The target is glutamyl-tRNA(Gln) amidotransferase subunit E (GatE) from environmental samples, possibly a single domain of it.

Target sequence: MKIKNSPNFVASILCSSITNLERKGLDAMLLKPEHIIESFELLASGKIPKESLEIIFESIMSGKSENVSIAMQSTDVSSMDEAELNRILDKIIQNNMDLVKERGEHAVVTLMGIAMKEVRGKASGKMVNDLLRKKVSEL

Starting binder sequence: SRRRRRRERVRLAFRNVPAYLPAVVRRMPDVGESLALAYERAERLVERFSRRRGSPSDDPLGPLTEAELDEVLRVLAGELQ

Predicted structure:
Amino acid sequence: MKIKNSPNFVASILCSSITNLERKGLDAMLLKPEHIIESFELLASGKIPKESLEIIFESIMSGKSENVSIAMQSTDVSSMDEAELNRILDKIIQNNMDLVKERGEHAVVTLMGIAMKEVRGKASGKMVNDLLRKKVSEL
Amino acid sequence: SRRRRRRERVRLAFRNVPAYLPAVVRRMPDVGESLALAYERAERLVERFSRRRGSPSDDPLGPLTEAELDEVLRVLAGELQ
């Protein structure tokens, strides 16, 4: 089975994300190699979004969760169902239709702020942005 | 200071990469080989910079300038920007 994680992405996780958590005082010794690998495998299979990795790692490194499974449960980072995401984005667009009619594609910037607050950690920002732009362009 | 913060980031990255690299190589071999090469290049770069300054053997990152530390991070983490 191929994992779709690129070398640059994995390097940034190891060199930036984990080090940022350590600078907050969290304990990298609690984050075992199996935790890292399982998290990357979940990402590659689509079960978690990229934005969830740091949340999972933070839960483990703080001692709140012993493993990835418990971290996922306690932080509720599972990927949002596509139907639910689309429903949320459609509702956001409907509630801001005047802005969309006035600003066109430029409304997406404002809509992103609203949407990311609603989906926080359950969908990637890229996915939300792509869907918003598609939906706005279809009006 | 920015130099001290960058030196700490490099030091932690140099600890973290080898801690996880064997598992990455085992489970994601293409990714692991790329990361191992980047780590080797970063090590050689640190050795080159520290040799110019006669650094103590117990703190090879200590004498590096902010610009040198930035270059080490760029090599180690790939082209992340």
């Amino acid at each position: 089975m191929k994992i779709k994680n690129s070398p640059n992405f994995v390097a940034s996780i190891l060199c930036s994300s984990i080090t940022n958590l350590e600078r907050k005082g969290l304990d990298a010794m609690l984050l075992k190699p199996e935790h890292i690998i399982e998290s990357f495998e979940l990402l590659a299979s689509g079960k978690i979004p990229k934005e969830s990795l740091e949340i999972i790692f933070e839960s483990i490194m703080s001692g709140k969760s012993e493993n990835v499974s418990i971290a996922m449960q306690s932080t509720d980072v599972s990927s949002m169902d596509e139907a639910e995401l689309n429903r949320i984005l459609d509702k956001i667009i409907q509630n801001n239709m005047d802005l969309v009619k006035e600003r066109g594609e430029h409304a997406v910037v404002t809509l992103m702020g609203i949407a990311m607050k609603e989906v926080r950690g359950k969908a990637s920002g890229k996915m939300v942005n792509d869907l918003l732009r598609k939906k706005v362009s279809e009006l | 200071s920015r130099r001290r913060r960058r030196r700490e980031r490099v030091r932690l990255a140099f600890r973290n990469v080898p801690a996880y690299l064997p598992a990455v190589v085992r489970r994601m071999p293409d990714v692991g080989e790329s990361l191992a090469l980047a780590y080797e290049r970063a090590e050689r770069l640190v050795e080159r910079f520290s040799r110019r300054r006669g650094s103590p053997s117990d703190d090879p990152l200590g004498p590096l300038t902010e610009a040198e530390l930035d270059e080490v991070l760029r090599v180690l983490a790939g082209e992340l920007q």

None of these binders was made or tested, and every structure and binding effect is a prediction.

## Mutant 1: position 31

Per the model, mutating valine 31 to leucine probably impaired recognition of the target severely. Val31, in the binder's second helix, had rested against target Pro7 and Val10, but the mutant could not be placed reliably. Leucine branches farther from the backbone, and that shape may have fitted poorly. The starting design remained the current lead.

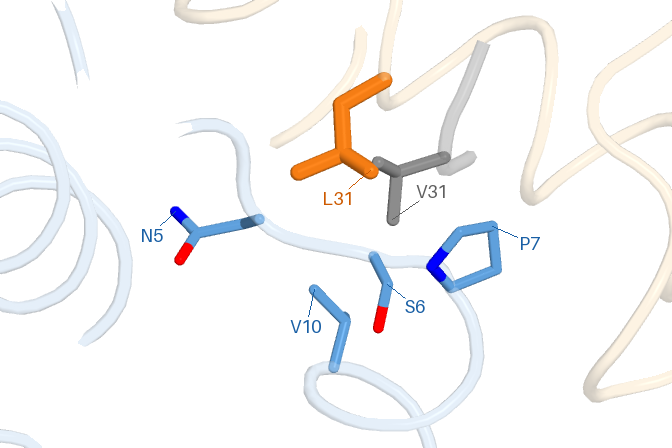
Valine 31 to leucine near target Pro7 and Val10, with the old side chain gray, the new one orange and target residues blue. These views use one predicted model apiece and draw its polar contacts as dashes; the text follows the consensus of the predictions, so the two can differ.

## Mutant 2: positions 19 and 27

Changing alanine 19 to isoleucine and arginine 27 to isoleucine appeared to leave predicted affinity much lower. In the binder's first helix, Ala19 had grazed target Pro33, while Arg27 had lain against target Ile37 and formed a salt bridge with Glu41. No dependable complex emerged, so neither mutation could be singled out, and both were dropped.

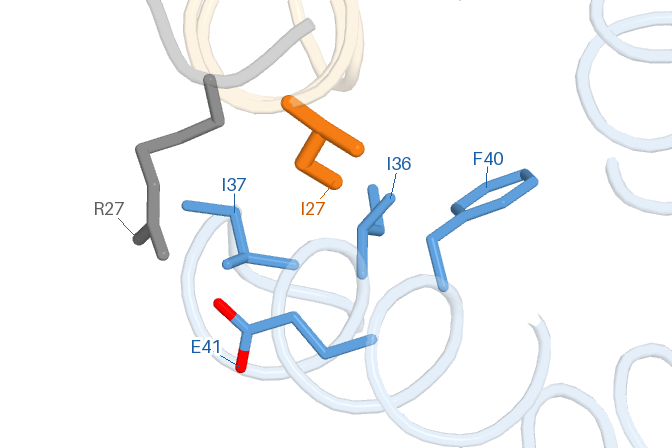
Arginine 27 to isoleucine near target Ile37 and Glu41.

## Mutant 3: position 23

When introduced into this binder, alanine 23 to lysine sharply impaired modelled binding. The methyl group of Ala23, on the first helix, had sat against target Ile37. The mutant found no convincing arrangement, perhaps because a long, charged side chain could not fit this close hydrophobic contact. Alanine was retained.

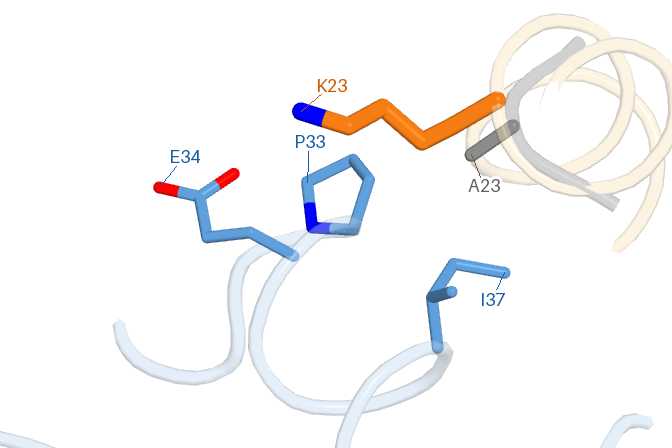
Alanine 23 to lysine near target Pro33, Glu34 and Ile37.

## Mutant 4: positions 16 and 35

With asparagine 16 changed to leucine and leucine 35 to valine, the binder was predicted to be far looser than the current lead. Asn16 had hydrogen-bonded to target Glu22, which leucine's side chain cannot do, and Leu35 had touched target Ala11, which the shorter valine might not reach. Either loss could explain why no reliable complex formed. Neither mutation was kept.

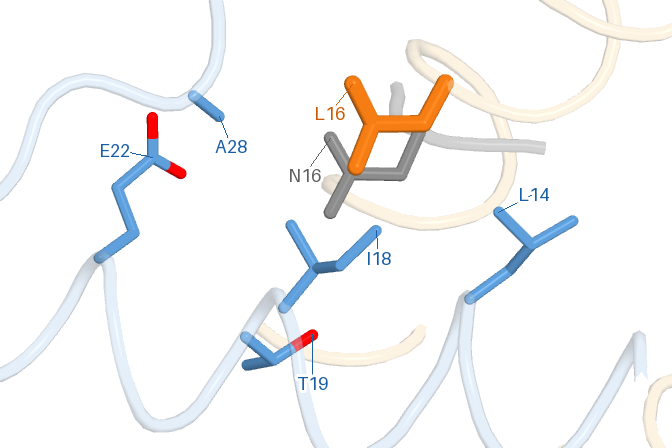
Asparagine 16 to leucine near target Ile18, Thr19 and Glu22.

## Mutant 5: positions 20 and 34

After mutation of tyrosine 20 to isoleucine and serine 34 to leucine, the modelled interface was plausibly much less stable. Tyr20, on the first helix, had nestled among target Leu14, Ile18, Lys32, Pro33 and Ile36 and hydrogen-bonded to the backbone of Leu31. Ser34 had touched target Pro7. The mutant's placement was uncertain, and it was rejected. Isoleucine lacks tyrosine's ring and hydroxyl, although added bulk at position 34 might also have mattered.

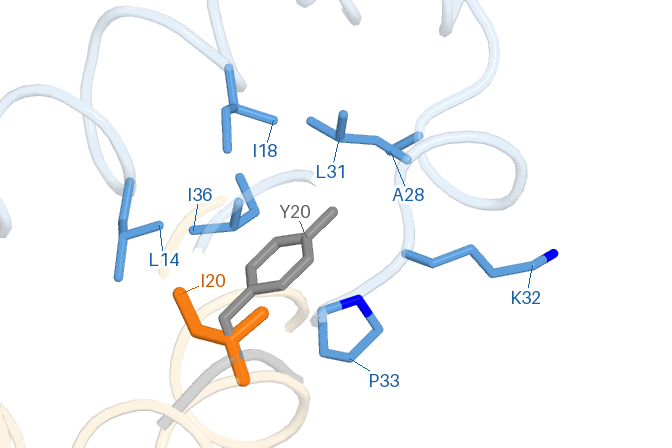
Tyrosine 20 to isoleucine, laid onto the earlier design's pose, near target Leu14, Ile18, Leu31 and Ile36.

## Mutant 6: positions 20 and 24

Tyrosine 20 to leucine, combined with valine 24 to isoleucine, seemed to hurt predicted binding badly. Val24 had only brushed target Ile37, so losing the extensive contacts of Tyr20 was the likelier cause, though no trustworthy structure was available to show it. The current lead stood.

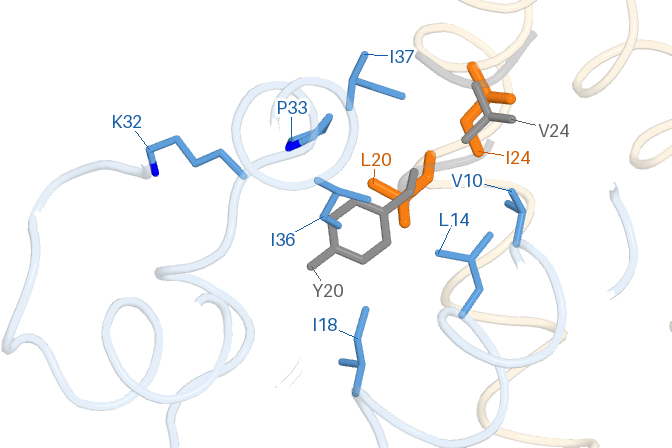
Tyrosine 20 to leucine and valine 24 to isoleucine near target Leu14, Ile18, Ile36 and Ile37.

## Mutant 7: positions 17 and 24

Per the model, valine 17 to glutamine with valine 24 to leucine probably left recognition intact. Val17 had skimmed target Cys15, and Gln17 lightly touched both it and Leu14. Leu24 packed more fully on target Ile37, but binder Ala23 lost that contact, while binder Ala13 and Leu76 lost theirs with target Cys15. Gains and losses may have cancelled, and the mutant was set aside.

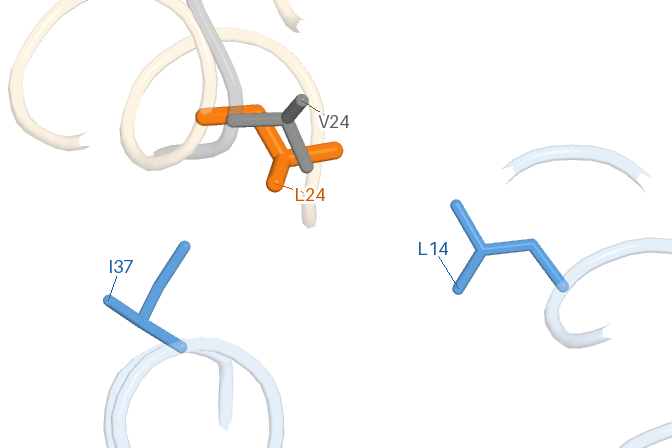
Valine 24 to leucine near target Leu14 and Ile37.

## Mutant 8: position 27

Mutating arginine 27 to histidine appeared to leave predicted affinity higher. His27 still lay against target Ile37, but the salt bridge to target Glu41 disappeared, as did the contact between binder Leu80 and target Asn8. These losses did not explain the gain, although a compact ring may pay less to be held still than flexible arginine. The salt bridge seemed dispensable, and this mutant became the current lead.

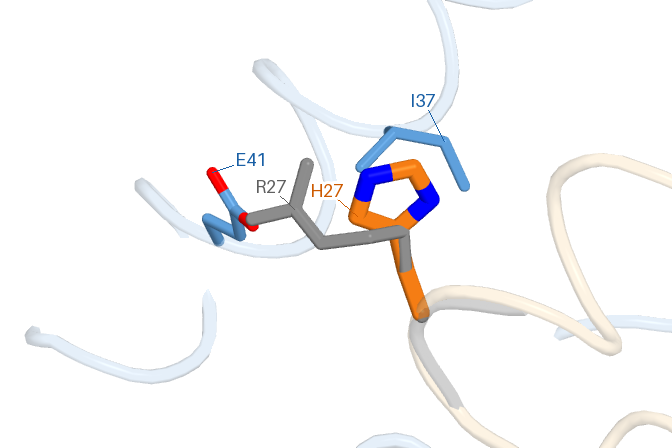
Arginine 27 to histidine near target Ile37 and Glu41.

## Mutant 9: position 31

In this binder, valine 31 to isoleucine had no evident effect on modelled binding. Ile31 preserved the packing on target Pro7 and Val10 and also reached Asn5 and Ser6. Isoleucine, unlike leucine, shares valine's branch at the beta carbon, which may be why it was tolerated. Valine stayed.

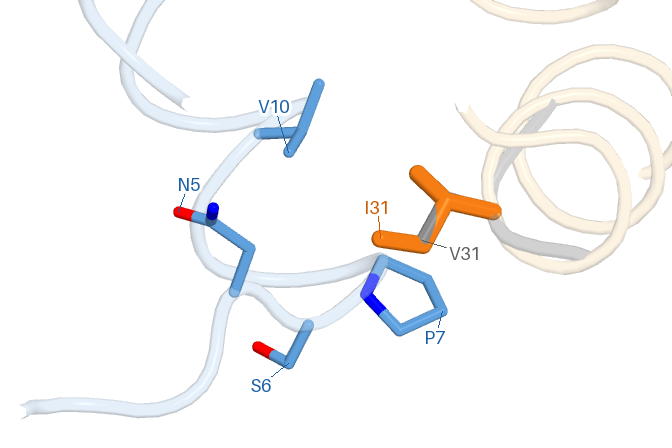
Valine 31 to isoleucine near target Asn5, Ser6, Pro7 and Val10.

## Mutant 10: positions 5 and 19

The mutant combining arginine 5 to aspartate with alanine 19 to arginine was predicted to be tighter than the current lead. Arg5, early in the first helix, had put a positive charge near target Arg23, and Asp5 replaced that repulsion with a salt bridge. Where Ala19 had scarcely met target Pro33, the longer Arg19 lay along target Met29. Either change could have helped, and both were carried forward.

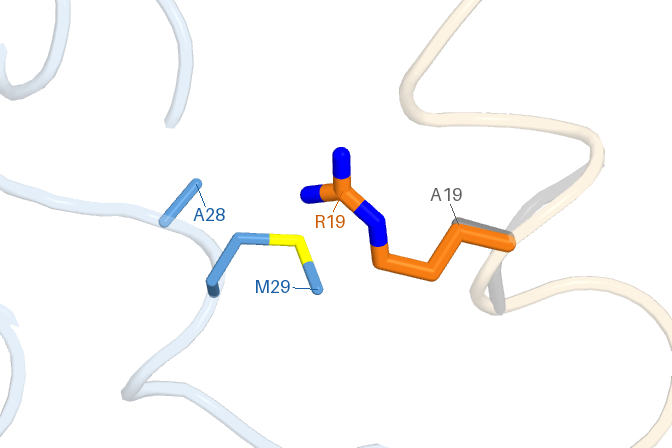
Alanine 19 to arginine near target Ala28 and Met29.

## Mutant 11: positions 14 and 34

Following phenylalanine 14 to leucine and serine 34 to alanine, the modelled interface was plausibly as stable as before. Neither residue at position 14 made lasting contact with the target. Ala34 touched target Pro7 as serine had, suggesting that the hydroxyl was unnecessary. Binder Arg19 gained a hydrogen bond to the backbone of target Ala28 without net benefit, and the mutations were not adopted.

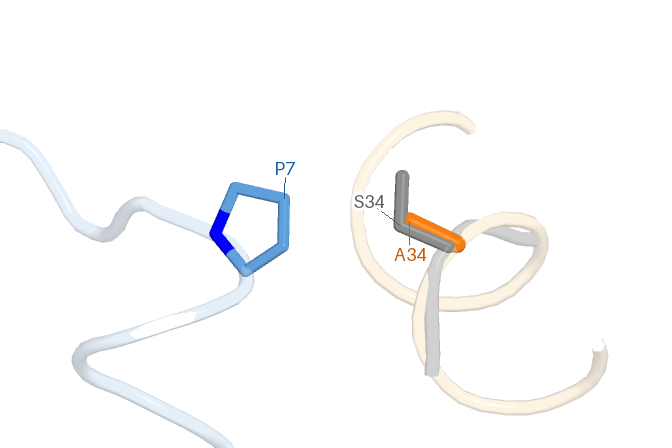
Serine 34 to alanine near target Pro7.

## Mutant 12: positions 8 and 79

Glutamate 8 to alanine, together with glutamate 79 to methionine, seemed not to matter for predicted binding. Position 8 only grazed target Arg23 before and after. In the binder's tail, Met79 brushed target Asn8, whereas glutamate had made no persistent contact. Such marginal contacts probably counted for little, and both glutamates remained.

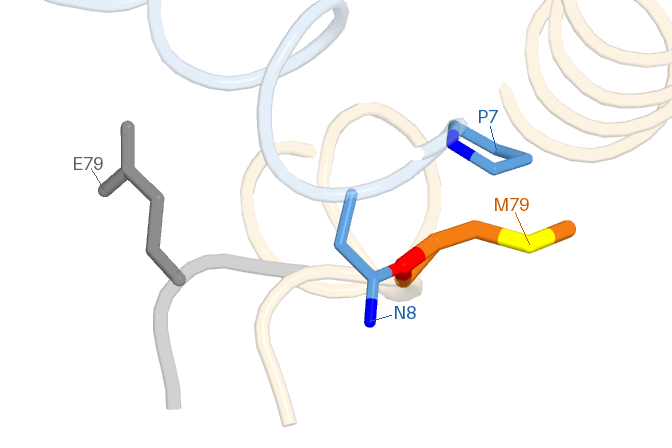
Glutamate 79 to methionine, with the old binder laid onto the new pose, near target Pro7 and Asn8.

## Mutant 13: positions 19 and 20

Per the model, arginine 19 to alanine with tyrosine 20 to tryptophan probably impaired recognition greatly. Arg19 had packed on target Met29, and Tyr20 now hydrogen-bonded to the backbones of target Ala28 and Leu31. The mutant had no credible bound structure and was discarded. Earlier designs had tolerated Ala19, so suspicion fell on tryptophan, which is bulkier than tyrosine and lacks its hydroxyl.

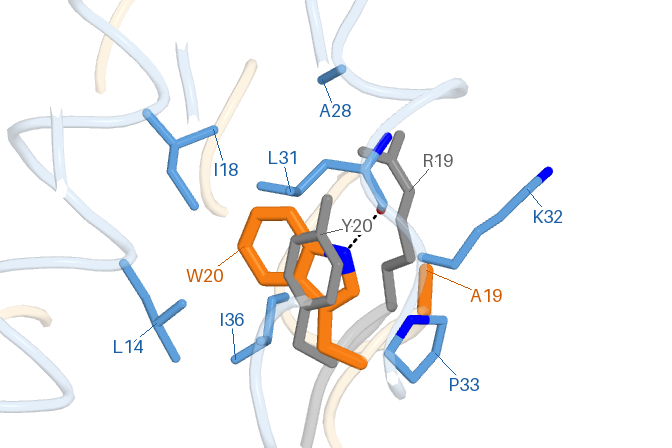
Tyrosine 20 to tryptophan and arginine 19 to alanine near target Leu14, Ile18, Ala28 and Leu31.

## Mutant 14: position 81

Changing glutamine 81 to aspartate appeared to leave predicted affinity where it was. This terminal residue made no sustained target contact in either form, so the added charge presumably had no partner. The current lead was unchanged.

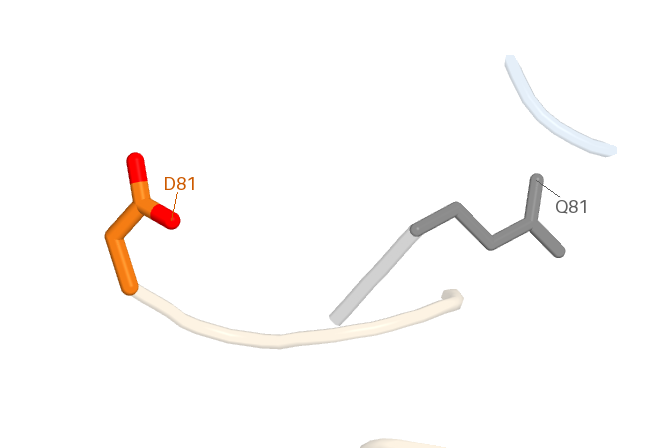
Glutamine 81 to aspartate, with the old binder laid onto the new pose and no target residue near enough to draw.

## Mutant 15: positions 35 and 81

When introduced together, leucine 35 to isoleucine and glutamine 81 to proline improved modelled binding. Leu35, in the second helix, had packed on target Ala11, and Ile35 covered target Val10 as well. Pro81, like glutamine, had no steady partner on the target. Better hydrophobic fit at position 35 was the simpler explanation, although proline's effect was not tested separately. Both entered the current lead.

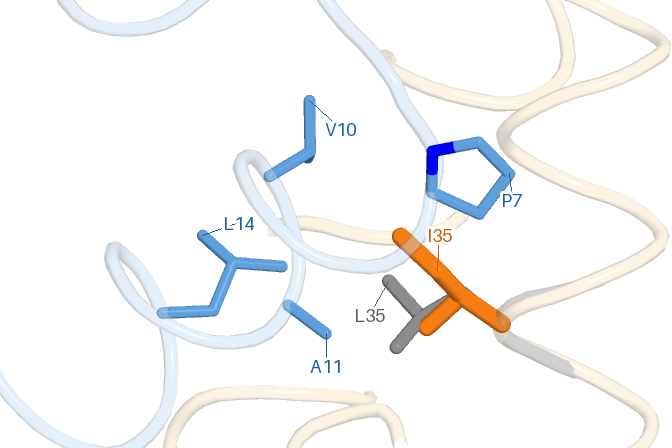
Leucine 35 to isoleucine near target Val10 and Ala11.

## Mutant 16: positions 16 and 20

With asparagine 16 mutated to lysine and tyrosine 20 to valine, the binder was expected to be far looser than the current lead. Asn16 had hydrogen-bonded to target Glu22. Lysine might in principle pair with that glutamate, but valine could hardly fill tyrosine's space or reach the target backbone. The complex was too uncertain to apportion the damage, and neither mutation was retained.

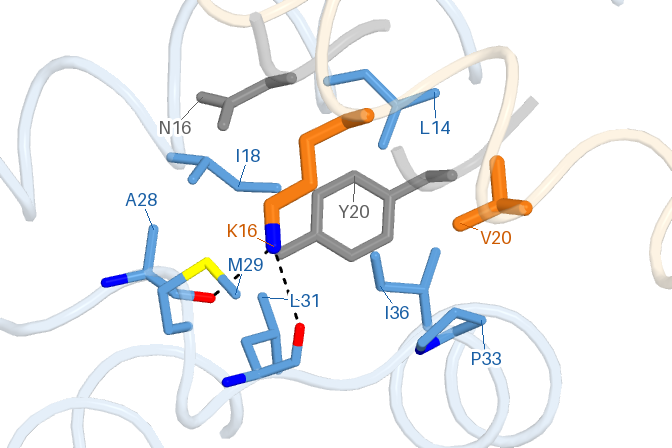
Tyrosine 20 to valine and asparagine 16 to lysine near target Leu14, Ile18, Leu31 and Ile36.

## Mutant 17: position 5

After aspartate 5 was changed to glutamate, the modelled interface was plausibly just as stable. Glu5 kept the salt bridge with target Arg23 and added packing against it, while binder Leu76 lost contact with target Cys15. Charge seemed to matter more than length here, and aspartate was kept.

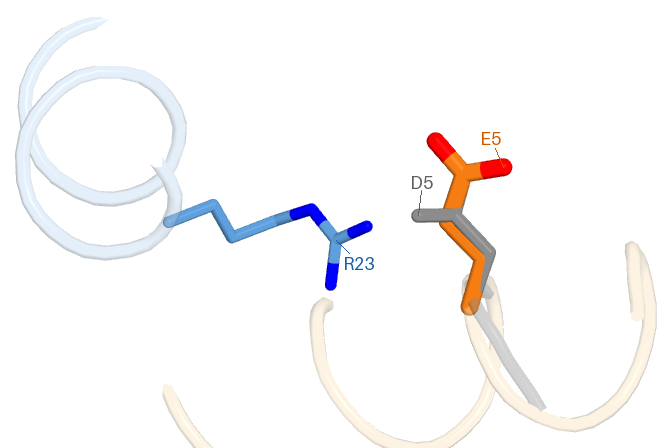
Aspartate 5 to glutamate near target Arg23.

## Mutant 18: position 77

Alanine 77 to lysine seemed to help predicted binding. Ala77, in the third helix, had touched target Cys15. Lys77 kept that contact, lay along target Ser12 and hydrogen-bonded to target Ser16, while binder Glu8 settled against target Arg23. A long hydrocarbon stem with a polar tip probably suited this partly polar surface, and the mutation was adopted.

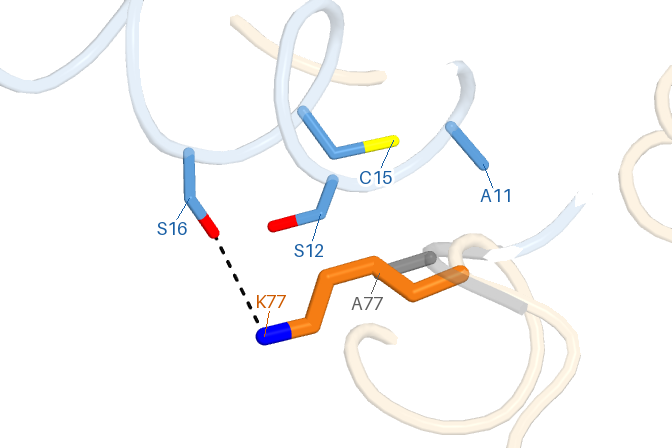
Alanine 77 to lysine near target Ser12, Cys15 and Ser16.

## What the predictions favor

Mutant 18 was the best design overall and was predicted to bind far better than the start. It carried Asp5, Arg19, His27, Ile35, Lys77 and Pro81.

Final binder sequence: SRRRDRRERVRLAFRNVPRYLPAVVRHMPDVGESIALAYERAERLVERFSRRRGSPSDDPLGPLTEAELDEVLRVLKGELP

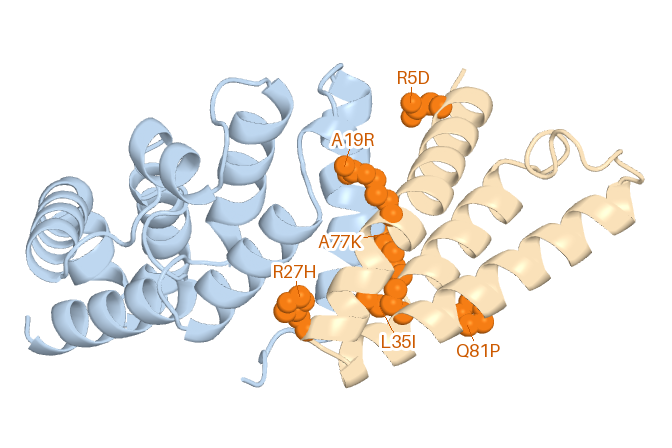
The final complex, with the target pale blue, the binder pale orange and side chains that differ from the start as orange spheres.

The predictions favored tyrosine at binder position 20, with its ring among target Leu14, Ile18, Pro33 and Ile36 and hydrogen bonds to the nearby backbone. Every mutant that replaced it fared much worse, although each carried a second mutation. The same caveat applied to binder Asn16, the partner of target Glu22.

Hydrophobic contacts appeared to depend on shape. Target Ile37 suited a small residue at binder position 23 and histidine at 27. The patch of target Pro7, Val10 and Ala11 suited valine or isoleucine at binder position 31, serine or alanine at 34 and isoleucine at 35.

Around this core, the models favored an acidic residue at binder position 5 facing target Arg23, together with arginine at 19 beside target Met29, and lysine at 77 reaching target Ser16. They argued against leucine at binder position 31, lysine at 23, isoleucine at both 19 and 27, and trading Tyr20 for an aliphatic residue or tryptophan.